# Fitting an antibody to the helices of FliS

A helical surface that mixes greasy side chains with charged ones sets a binder two tasks: cover the hydrophobic patches, and find partners for the polar groups that lose their water. Here an antibody Fv meets such a surface on FliS, a flagellar secretion chaperone from a Zixibacteria bacterium.

Target sequence: MMNNNVKKYEAVDTLGRTSVELVVKVYDGAIASLKQAAGAYQKGQTKEGYDSIEKAKKFVVHLYTTLDEDKGQDIARRLSQLYAYVIEKLNIVQATKDLSLIDDSITVLSNVREGWDQLAGQIKHTTAKTENEPHQEKPVRGVSFSI

Starting antibody: VH: EVQLVQSGAEVKKPGASVKVSCKASGYTFGYHNMYWVRQAPGQGLEWIGEIFPALGKTNFNEKFKSRATLTVDTSTSTAYLELSSLRSEDTAVYYCARRFMDHYWGQGTLVTVSS VL: DIQMTQSPSSLSASVGDRVTITCKASQNVVFSLAWFQQKPGKAPKGLIRSGTSLESGVPSRFSGSGSGTDFTLTISSLQPEDFATYYCQQLNSRPYTFGQGTKVEIK

In silico complex, binder last:
């Protein structure tokens, strides 16, 4: 099952480690913004909390709009559902300041981020082997992955 | 209502394996981590690991990583913990728990390891 | 690993007492701290999520406060059903470690 997670992510390996590493950084941006929002809300800084949630939503919207559902098939659909779920929860946070929904959103995004990060590590290992054995190059494609 | 229903008590000999099931209902199974936690008699709580069912992504406490396997069957909304190479110190109640807004725990599965 | 230290390890109290239990993390866990209640022979029950948020159905006499490394569970007026063992758990960084527990006993 651990190898099945990597295989699911292989359907999204399109630009090598650079593209995957950039996706991981977008997740990190979203998660950092959510942590900042939680801190602001705990301090009663409602405007700062609201603005930090807006920033997190922009990162998640970016992830959503870069999905290629035609090429990604099942995983792209599952990810779009997870991103929509996260956006819905973040809208509720802005209305209620419920920190548990921030924690939930961080958890969901972290789970997906770690799948991408694991794939980035597998690509580095595979790329190092391929460079030592100069064979064929793999095609480069857009971002998508399995859920 | 959210429910986590675990399989029944097990008695095992040292060196054997055990597989505990946790059937979830009342929520979208794929979107939330399932935790596994154990508690030896008279002891505190110990986090074993987790699985994110939508992706099958697992993380383990290093103490258990070499012996524990976490899997899911999304068609039945069931999570599984398998622990191999059992020892007497593995005697404990094993819990599944859902991490989300409200925490929900299974009723626990007693695993007894004795010769 | 983030170590979670609860204080006190046990306490004796009477019905109506205000009870305070602290949980200290060895590293910043931001707000990712949960509190659980466990009675003998029972599964743990969630009380507080995300440091301060009361779980559904939990009486309002329970409250959580703190952030970062220092968190507090308060029971404003102890009731007979509150005699139990209480655990904190950090959920910020794996492994998601528990405190050693605080047993609240009748005086």
């Amino acid at each position: 099952m651990m190898n099945n997670n990597v295989k699911k992510y292989e359907a999204v390996d399109t630009l090598g480690r650079t593209s995957v590493e950039l996706v991981v950084k977008v997740y990190d941006g979203a998660i950092a913004s959510l942590k900042q929002a939680a801190g602001a809300y705990q301090k009663g800084q409602t405007k700062e909390g609201y603005d930090s949630i807006e920033k997190a939503k922009k990162f998640v919207v970016h992830l959503y709009t870069t999905l290629d559902e035609d090429k990604g098939q099942d995983i792209a659909r599952r990810l779009s559902q997870l991103y929509a779920y996260v956006i819905e929860k973040l809208n509720i946070v802005q209305a209620t300041k419920d920190l548990s929904l921030i924690d939930d959103s961080i958890t969901v995004l972290s789970n997906v981020r770690e799948g991408w990060d694991q794939l980035a590590g597998q690509i580095k290992h595979t790329t190092a082997k391929t460079e030592n054995e100069p064979h064929q190059e793999k095609p480069v494609r857009g971002v998508s992955f399995s859920i | 209502e959210v429910q986590l229903v675990q399989s029944g008590a097990e008695v095992k000999k040292p060196g054997a394996s055990v597989k505990v099931s946790c059937k979830a209902s009342g929520y979208t199974f794929g979107y939330h981590n399932m935790y596994w936690v154990r508690q030896a008699p008279g002891q505190g709580l110990e986090w074993i690991g987790e699985i994110f069912p939508a992706l099958g992504k697992t993380n383990f406490n290093e103490k258990f990583k070499s012996r524990a396997t976490l899997t899911v069957d999304t068609s039945t909304s069931t999570a599984y913990l398998e622990l191999s190479s059992l020892r007497s110190e593995d005697t404990a109640v094993y819990y599944c728990a859902r991490r989300f807004m409200d925490h929900y725990w299974g009723q626990g599965t007693l695993v007894t390891v004795s010769s | 690993d983030i170590q979670m230290t609860q204080s006190p390890s046990s306490l004796s109290a009477s019905v109506g007492d205000r009870v305070t239990i602290t949980c200290k993390a060895s590293q910043n866990v931001v707000f990712s701290l949960a509190w659980f209640q466990q009675k003998p022979g029972k599964a743990p029950k969630g009380l507080i999520r995300s440091g301060t948020s009361l779980e559904s159905g939990v009486p309002s006499r329970f409250s959580g406060s703190g952030s970062g490394t220092d968190f507090t569970l308060t029971i404003s007026s102890l009731q007979p059903e509150d005699f139990a063992t209480y655990y904190c758990q950090q959920l910020n960084s794996r492994p998601y470690t528990f405190g050693q527990g605080t047993k609240v006993e009748i005086k």

None of these antibodies has been made or assayed; all structures and binding effects are predictions. Numbering runs sequentially along each chain, and residues without a heavy-chain or light-chain label belong to FliS. Each step modifies the template, the best design so far.

## 1. Heavy-chain Leu55 and Gly56

Problem: Heavy-chain Leu55 rests against Val112, while heavy-chain Gly56 has no steady partner. What follows from Leu55 to Phe with Gly56 to Lys?

Solution: Computed binding goes down. The variant cannot be placed reliably on FliS, and neither substitution can be blamed alone.

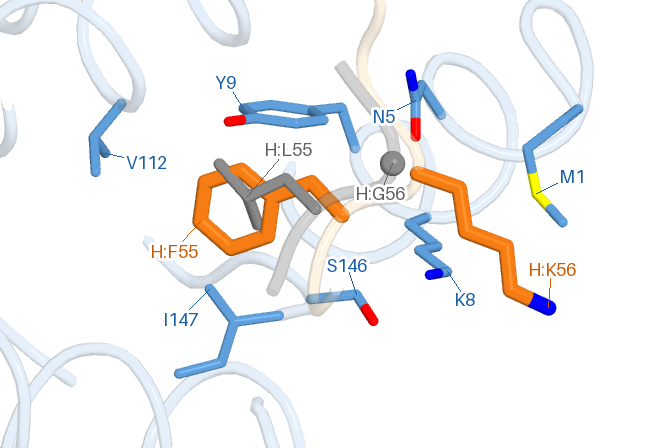
Heavy-chain Leu55 to Phe and Gly56 to Lys, overlaid on the template's pose, with old side chains gray, new ones orange and target residues, including Tyr9 and Val112, blue. Only one of the repeated predictions is pictured each time, with dashes for its possible hydrogen bonds; the discussion ignores those that don't recur across predictions.

## 2. Heavy-chain Arg99

Problem: Heavy-chain Arg99 forms a salt bridge with Asp103. What does Arg99 to Tyr do?

Solution: It is predicted to weaken binding. The new geometry is uncertain, but neutral tyrosine cannot supply the ion pair, a plausible cost.

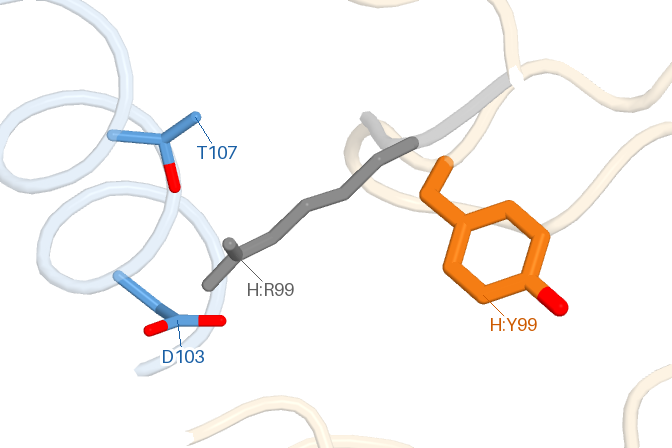
Heavy-chain Arg99 to Tyr, beside Asp103 and Thr107.

## 3. Light-chain Phe31 and Arg94

Problem: Light-chain Phe31 lies against Ala38, Ile102 and Asp103, and light-chain Arg94 pairs with Glu114. How do Phe31 to Lys and Arg94 to Val fare together?

Solution: They are expected to hurt, and no dependable placement emerges. Losing either aromatic packing or the salt bridge could be responsible.

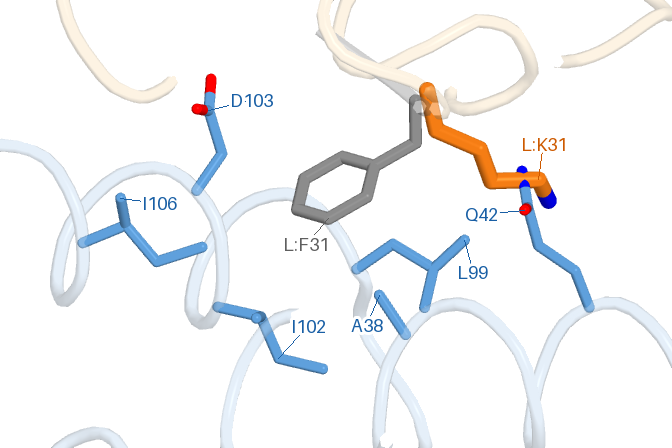
Light-chain Phe31 to Lys, overlaid on the template's pose near Ala38, Ile102 and Asp103.

## 4. Light-chain Arg94

Problem: What if the only substitution is light-chain Arg94 to His, at the salt bridge to Glu114?

Solution: This variant is expected to be a weaker binder. Its contacts are unresolved, but histidine is shorter and mostly neutral, so it probably serves the glutamate poorly.

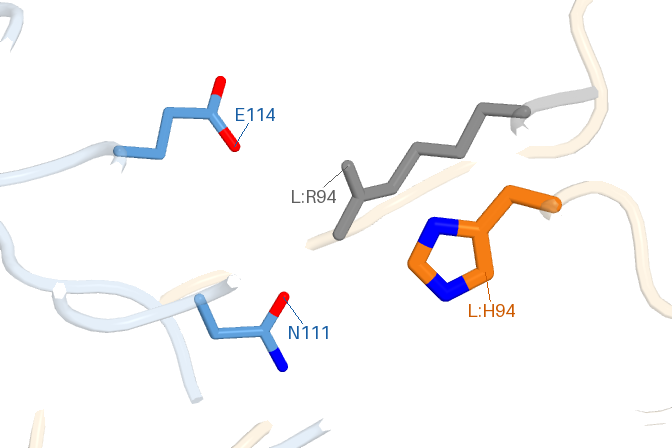
Light-chain Arg94 to His, with Asn111 and Glu114.

## 5. Heavy-chain Leu55 and light-chain Phe31

Problem: These residues cover Val112 and the patch around Ile102, respectively. What happens with heavy-chain Leu55 to Met plus light-chain Phe31 to Ile?

Solution: The pair is predicted to destabilize the complex, leaving its arrangement unclear. Both replacements are hydrophobic, which suggests that shape also matters at one or both positions.

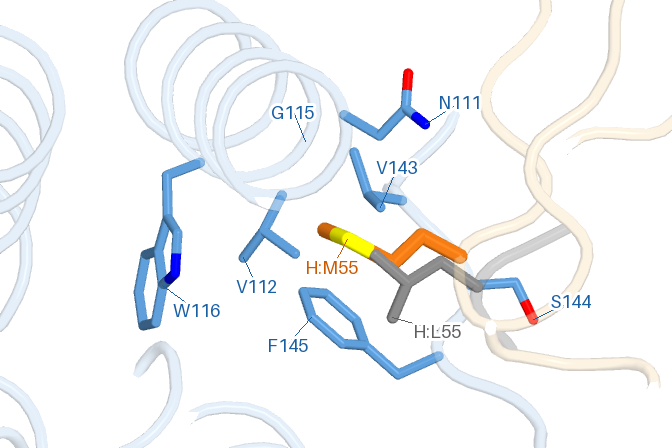
Heavy-chain Leu55 to Met, near Val112, Gly115 and Trp116.

## 6. Heavy-chain Tyr31 and Phe100

Problem: Heavy-chain Tyr31 hydrogen-bonds to Gln81 and touches Leu82, while heavy-chain Phe100 meets Tyr85 and Asp104. What comes of Tyr31 to Leu with Phe100 to Tyr?

Solution: Computed binding falls, so the starting antibody remains the template. Without a trustworthy structure, the cause stays open.

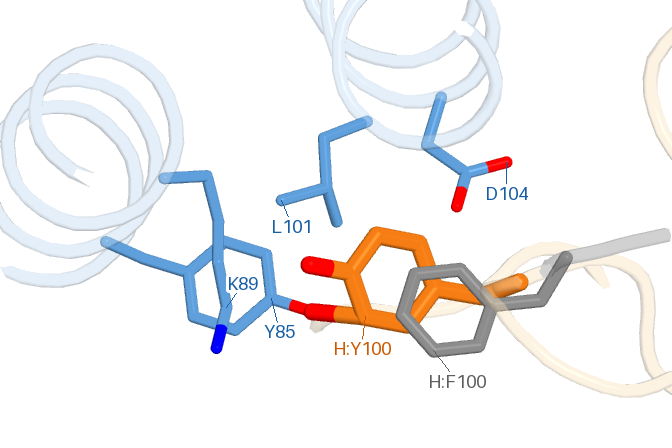
Heavy-chain Phe100 to Tyr, near Tyr85 and Asp104.

## 7. Heavy-chain Ala54

Problem: Heavy-chain Ala54 only grazes Arg78. What does Ala54 to Met change?

Solution: It is predicted to strengthen binding and joins the template. Methionine reaches Ile75, Arg78 and Leu82. Its flexible side chain probably buries nonpolar surface beyond alanine's reach, outweighing a lost hydrogen bond between heavy-chain Tyr31 and Gln81.

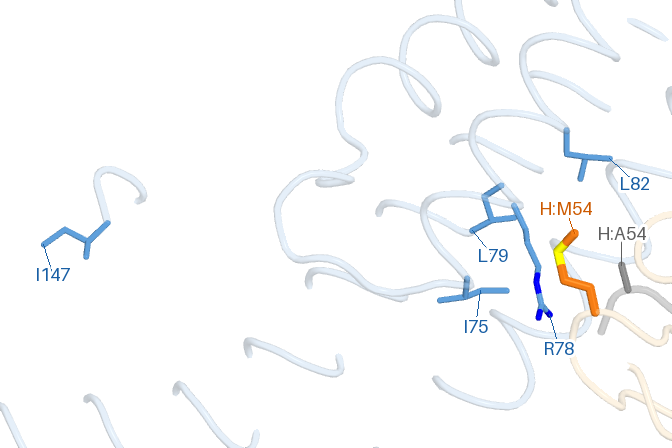
Heavy-chain Ala54 to Met, among Ile75, Arg78 and Leu82.

## 8. Heavy-chain Leu55 and light-chain Arg94

Problem: Heavy-chain Leu55 now contacts Ile75 and Val112, and light-chain Arg94 still pairs with Glu114. How do Leu55 to Val and Arg94 to Lys perform?

Solution: Computed binding drops sharply, with no reliable docking geometry. Lysine keeps the charge, so valine's shorter reach is a reasonable suspect, though this step cannot separate them.

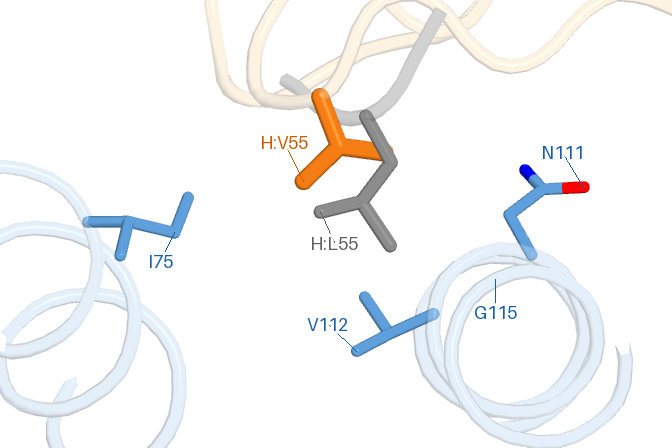
Heavy-chain Leu55 to Val, with Ile75 and Val112.

## 9. Heavy-chain Tyr31

Problem: Heavy-chain Tyr31 currently leans on Gln81 and Leu82. What is the effect of Tyr31 to Glu?

Solution: The substitution is expected to hurt. The antibody shifts, and glutamate retains only the Leu82 contact. A carboxylate is probably a poorer neighbor for leucine than an aromatic ring.

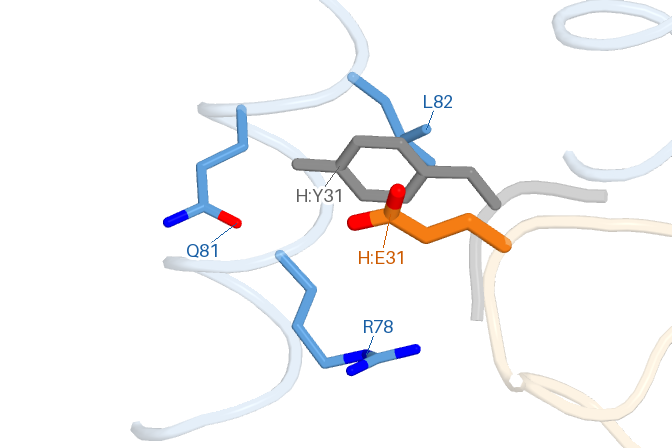
Heavy-chain Tyr31 to Glu, beside Arg78, Gln81 and Leu82.

## 10. Light-chain Ser32

Problem: Light-chain Ser32 makes only glancing contact with Asp103. How does Ser32 to Arg compare?

Solution: Computed binding goes up, and the substitution is kept. Arginine forms a salt bridge with Asp103 and a hydrogen bond to Thr107, so its length and charge likely suit this helix. The antibody also shifts: heavy-chain Tyr31 regains its bond to Gln81, light-chain Ser50 meets Asp103, and light-chain Ser53 hydrogen-bonds to Asp98.

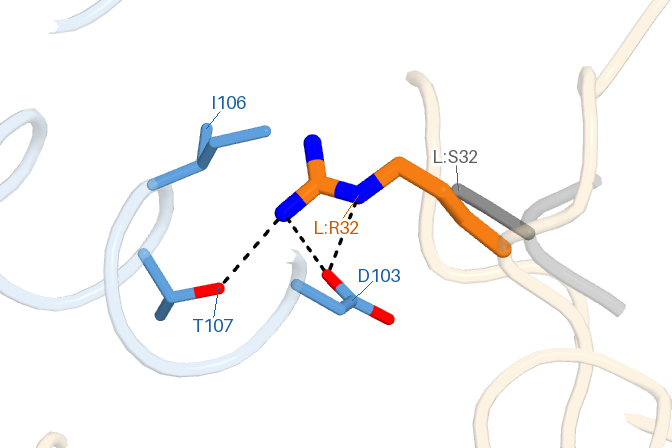
Light-chain Ser32 to Arg, with Asp103, Ile106 and Thr107.

## 11. Heavy-chain Phe100 and light-chain Arg94

Problem: Heavy-chain Phe100 sits against Tyr85, Asp104 and Val108, while light-chain Arg94 bridges to Glu114. What do Phe100 to Pro and Arg94 to Lys yield?

Solution: Together they are predicted to stabilize the complex, and both carry forward. Proline contacts Asp104 and Thr107, lysine preserves the salt bridge, and heavy-chain Arg99 gains a hydrogen bond to Thr107. However, light-chain Arg49 loses its hydrogen bond to Ser100, and heavy-chain Glu50 approaches the like-charged Glu114. These mixed changes do not clearly explain the gain, and neither substitution earns sole credit.

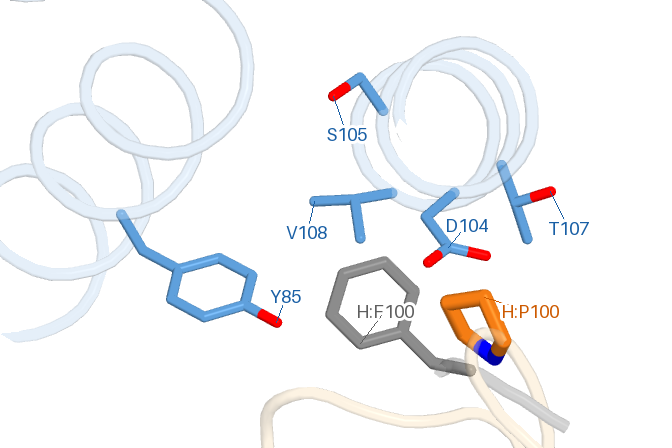
Heavy-chain Phe100 to Pro, near Tyr85, Asp104 and Thr107.

## 12. Heavy-chain Thr58

Problem: Heavy-chain Thr58 brushes Gln118. What does Thr58 to Phe bring?

Solution: Computed binding is about the same, and the template stands. The ring also just skims Gln118. Heavy-chain Lys57 gains a salt bridge to Glu114 as heavy-chain Asn59 loses its hydrogen bond there, perhaps an even trade.

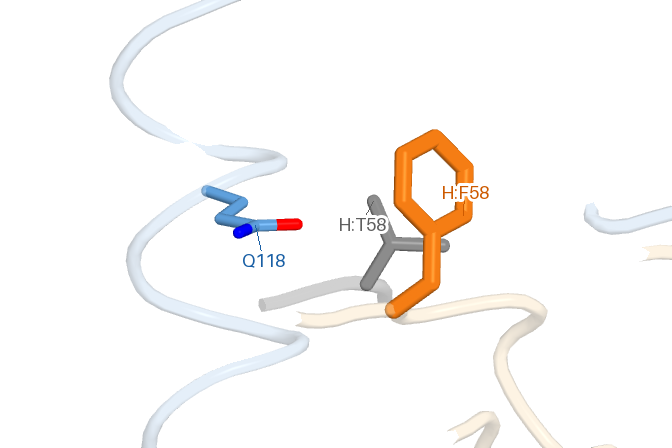
Heavy-chain Thr58 to Phe, beside Gln118.

## 13. Light-chain Val30 and Gly51

Problem: Neither residue touches FliS consistently. What results from light-chain Val30 to Ile with Gly51 to Pro?

Solution: The variant is expected to be a stronger binder and becomes the template. Isoleucine lightly touches Lys35 and Gln42, while proline grazes Gln42 and Leu99. Light-chain Phe31 gains packing against Ile102 and Ile106, as does heavy-chain Tyr31 against Arg78. The pair may therefore act indirectly, by adjusting how the loops sit.

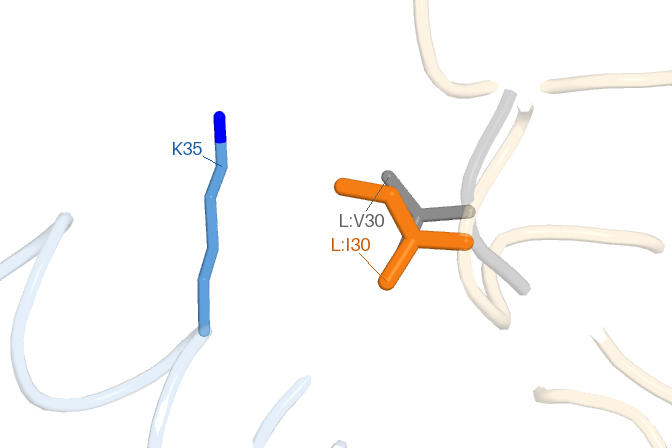
Light-chain Val30 to Ile, near Lys35.

## 14. Light-chain Ser53

Problem: Light-chain Ser53 hydrogen-bonds to Asp98. How does Ser53 to Asn fare?

Solution: Predicted binding hardly moves, so serine stays. Asparagine gives up the bond and settles against Ser100, suggesting that this hydrogen bond is replaceable.

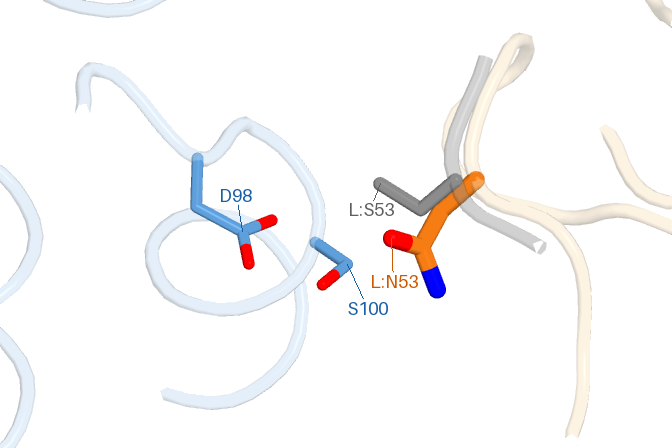
Light-chain Ser53 to Asn, with Asp98 and Ser100.

## 15. Heavy-chain Lys57

Problem: Heavy-chain Lys57 lies along Glu114 and Gln118. What follows from Lys57 to Leu?

Solution: Computed binding is essentially unchanged, and lysine is retained. Leucine still touches Glu114. Heavy-chain Glu50 no longer crowds that glutamate, but heavy-chain Leu55 loses contact with Gly115, so the effects may cancel.

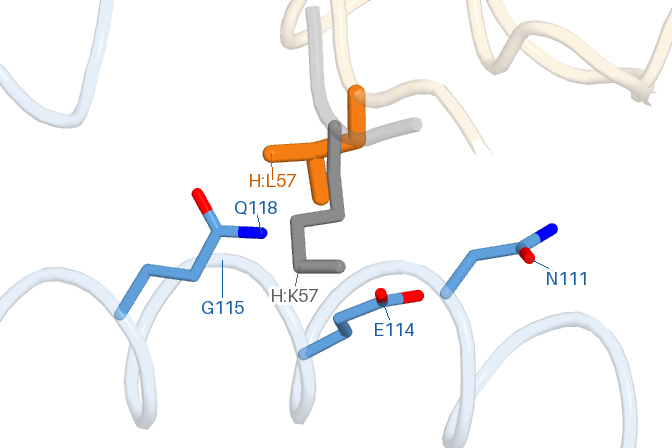
Heavy-chain Lys57 to Leu, near Glu114, Gly115 and Gln118.

## What FliS wants from a binder

The best design comes from step 13 and is predicted to bind far better than the start. It carries heavy-chain Ala54 to Met and Phe100 to Pro, plus light-chain Val30 to Ile, Ser32 to Arg, Gly51 to Pro and Arg94 to Lys.

Final antibody: VH: EVQLVQSGAEVKKPGASVKVSCKASGYTFGYHNMYWVRQAPGQGLEWIGEIFPMLGKTNFNEKFKSRATLTVDTSTSTAYLELSSLRSEDTAVYYCARRPMDHYWGQGTLVTVSS VL: DIQMTQSPSSLSASVGDRVTITCKASQNVIFRLAWFQQKPGKAPKGLIRSPTSLESGVPSRFSGSGSGTDFTLTISSLQPEDFATYYCQQLNSKPYTFGQGTKVEIK

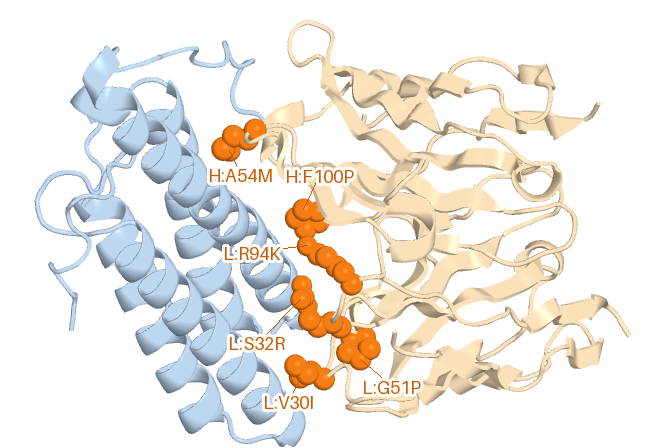
The final complex, with FliS pale blue, the antibody pale orange and substituted side chains as orange spheres.

The predictions favor positive partners for the target's acids: light-chain Arg32 at Asp103, light-chain Arg49 at Asp104, and lysine or arginine at light-chain position 94 for Glu114. They also favor keeping heavy-chain Arg99, which ends up hydrogen-bonded to Thr107.

Around these polar contacts, they favor well-fitted packing: heavy-chain Met54 and Tyr31 over Arg78 and Leu82, heavy-chain Leu55 on Val112, and light-chain Phe31 against Ala38, Ile102 and Ile106. Heavy-chain Pro100 and light-chain Ile30 and Pro51 have support only from paired substitutions. Heavy-chain positions 57 and 58 and light-chain position 53 appear more tolerant.

The predictions discourage removing the charge at heavy-chain 99 or light-chain 94, or placing an acid at heavy-chain 31. Replacing heavy-chain Leu55 or light-chain Phe31 also looks risky, even with another hydrophobic residue, although neither is ever changed alone.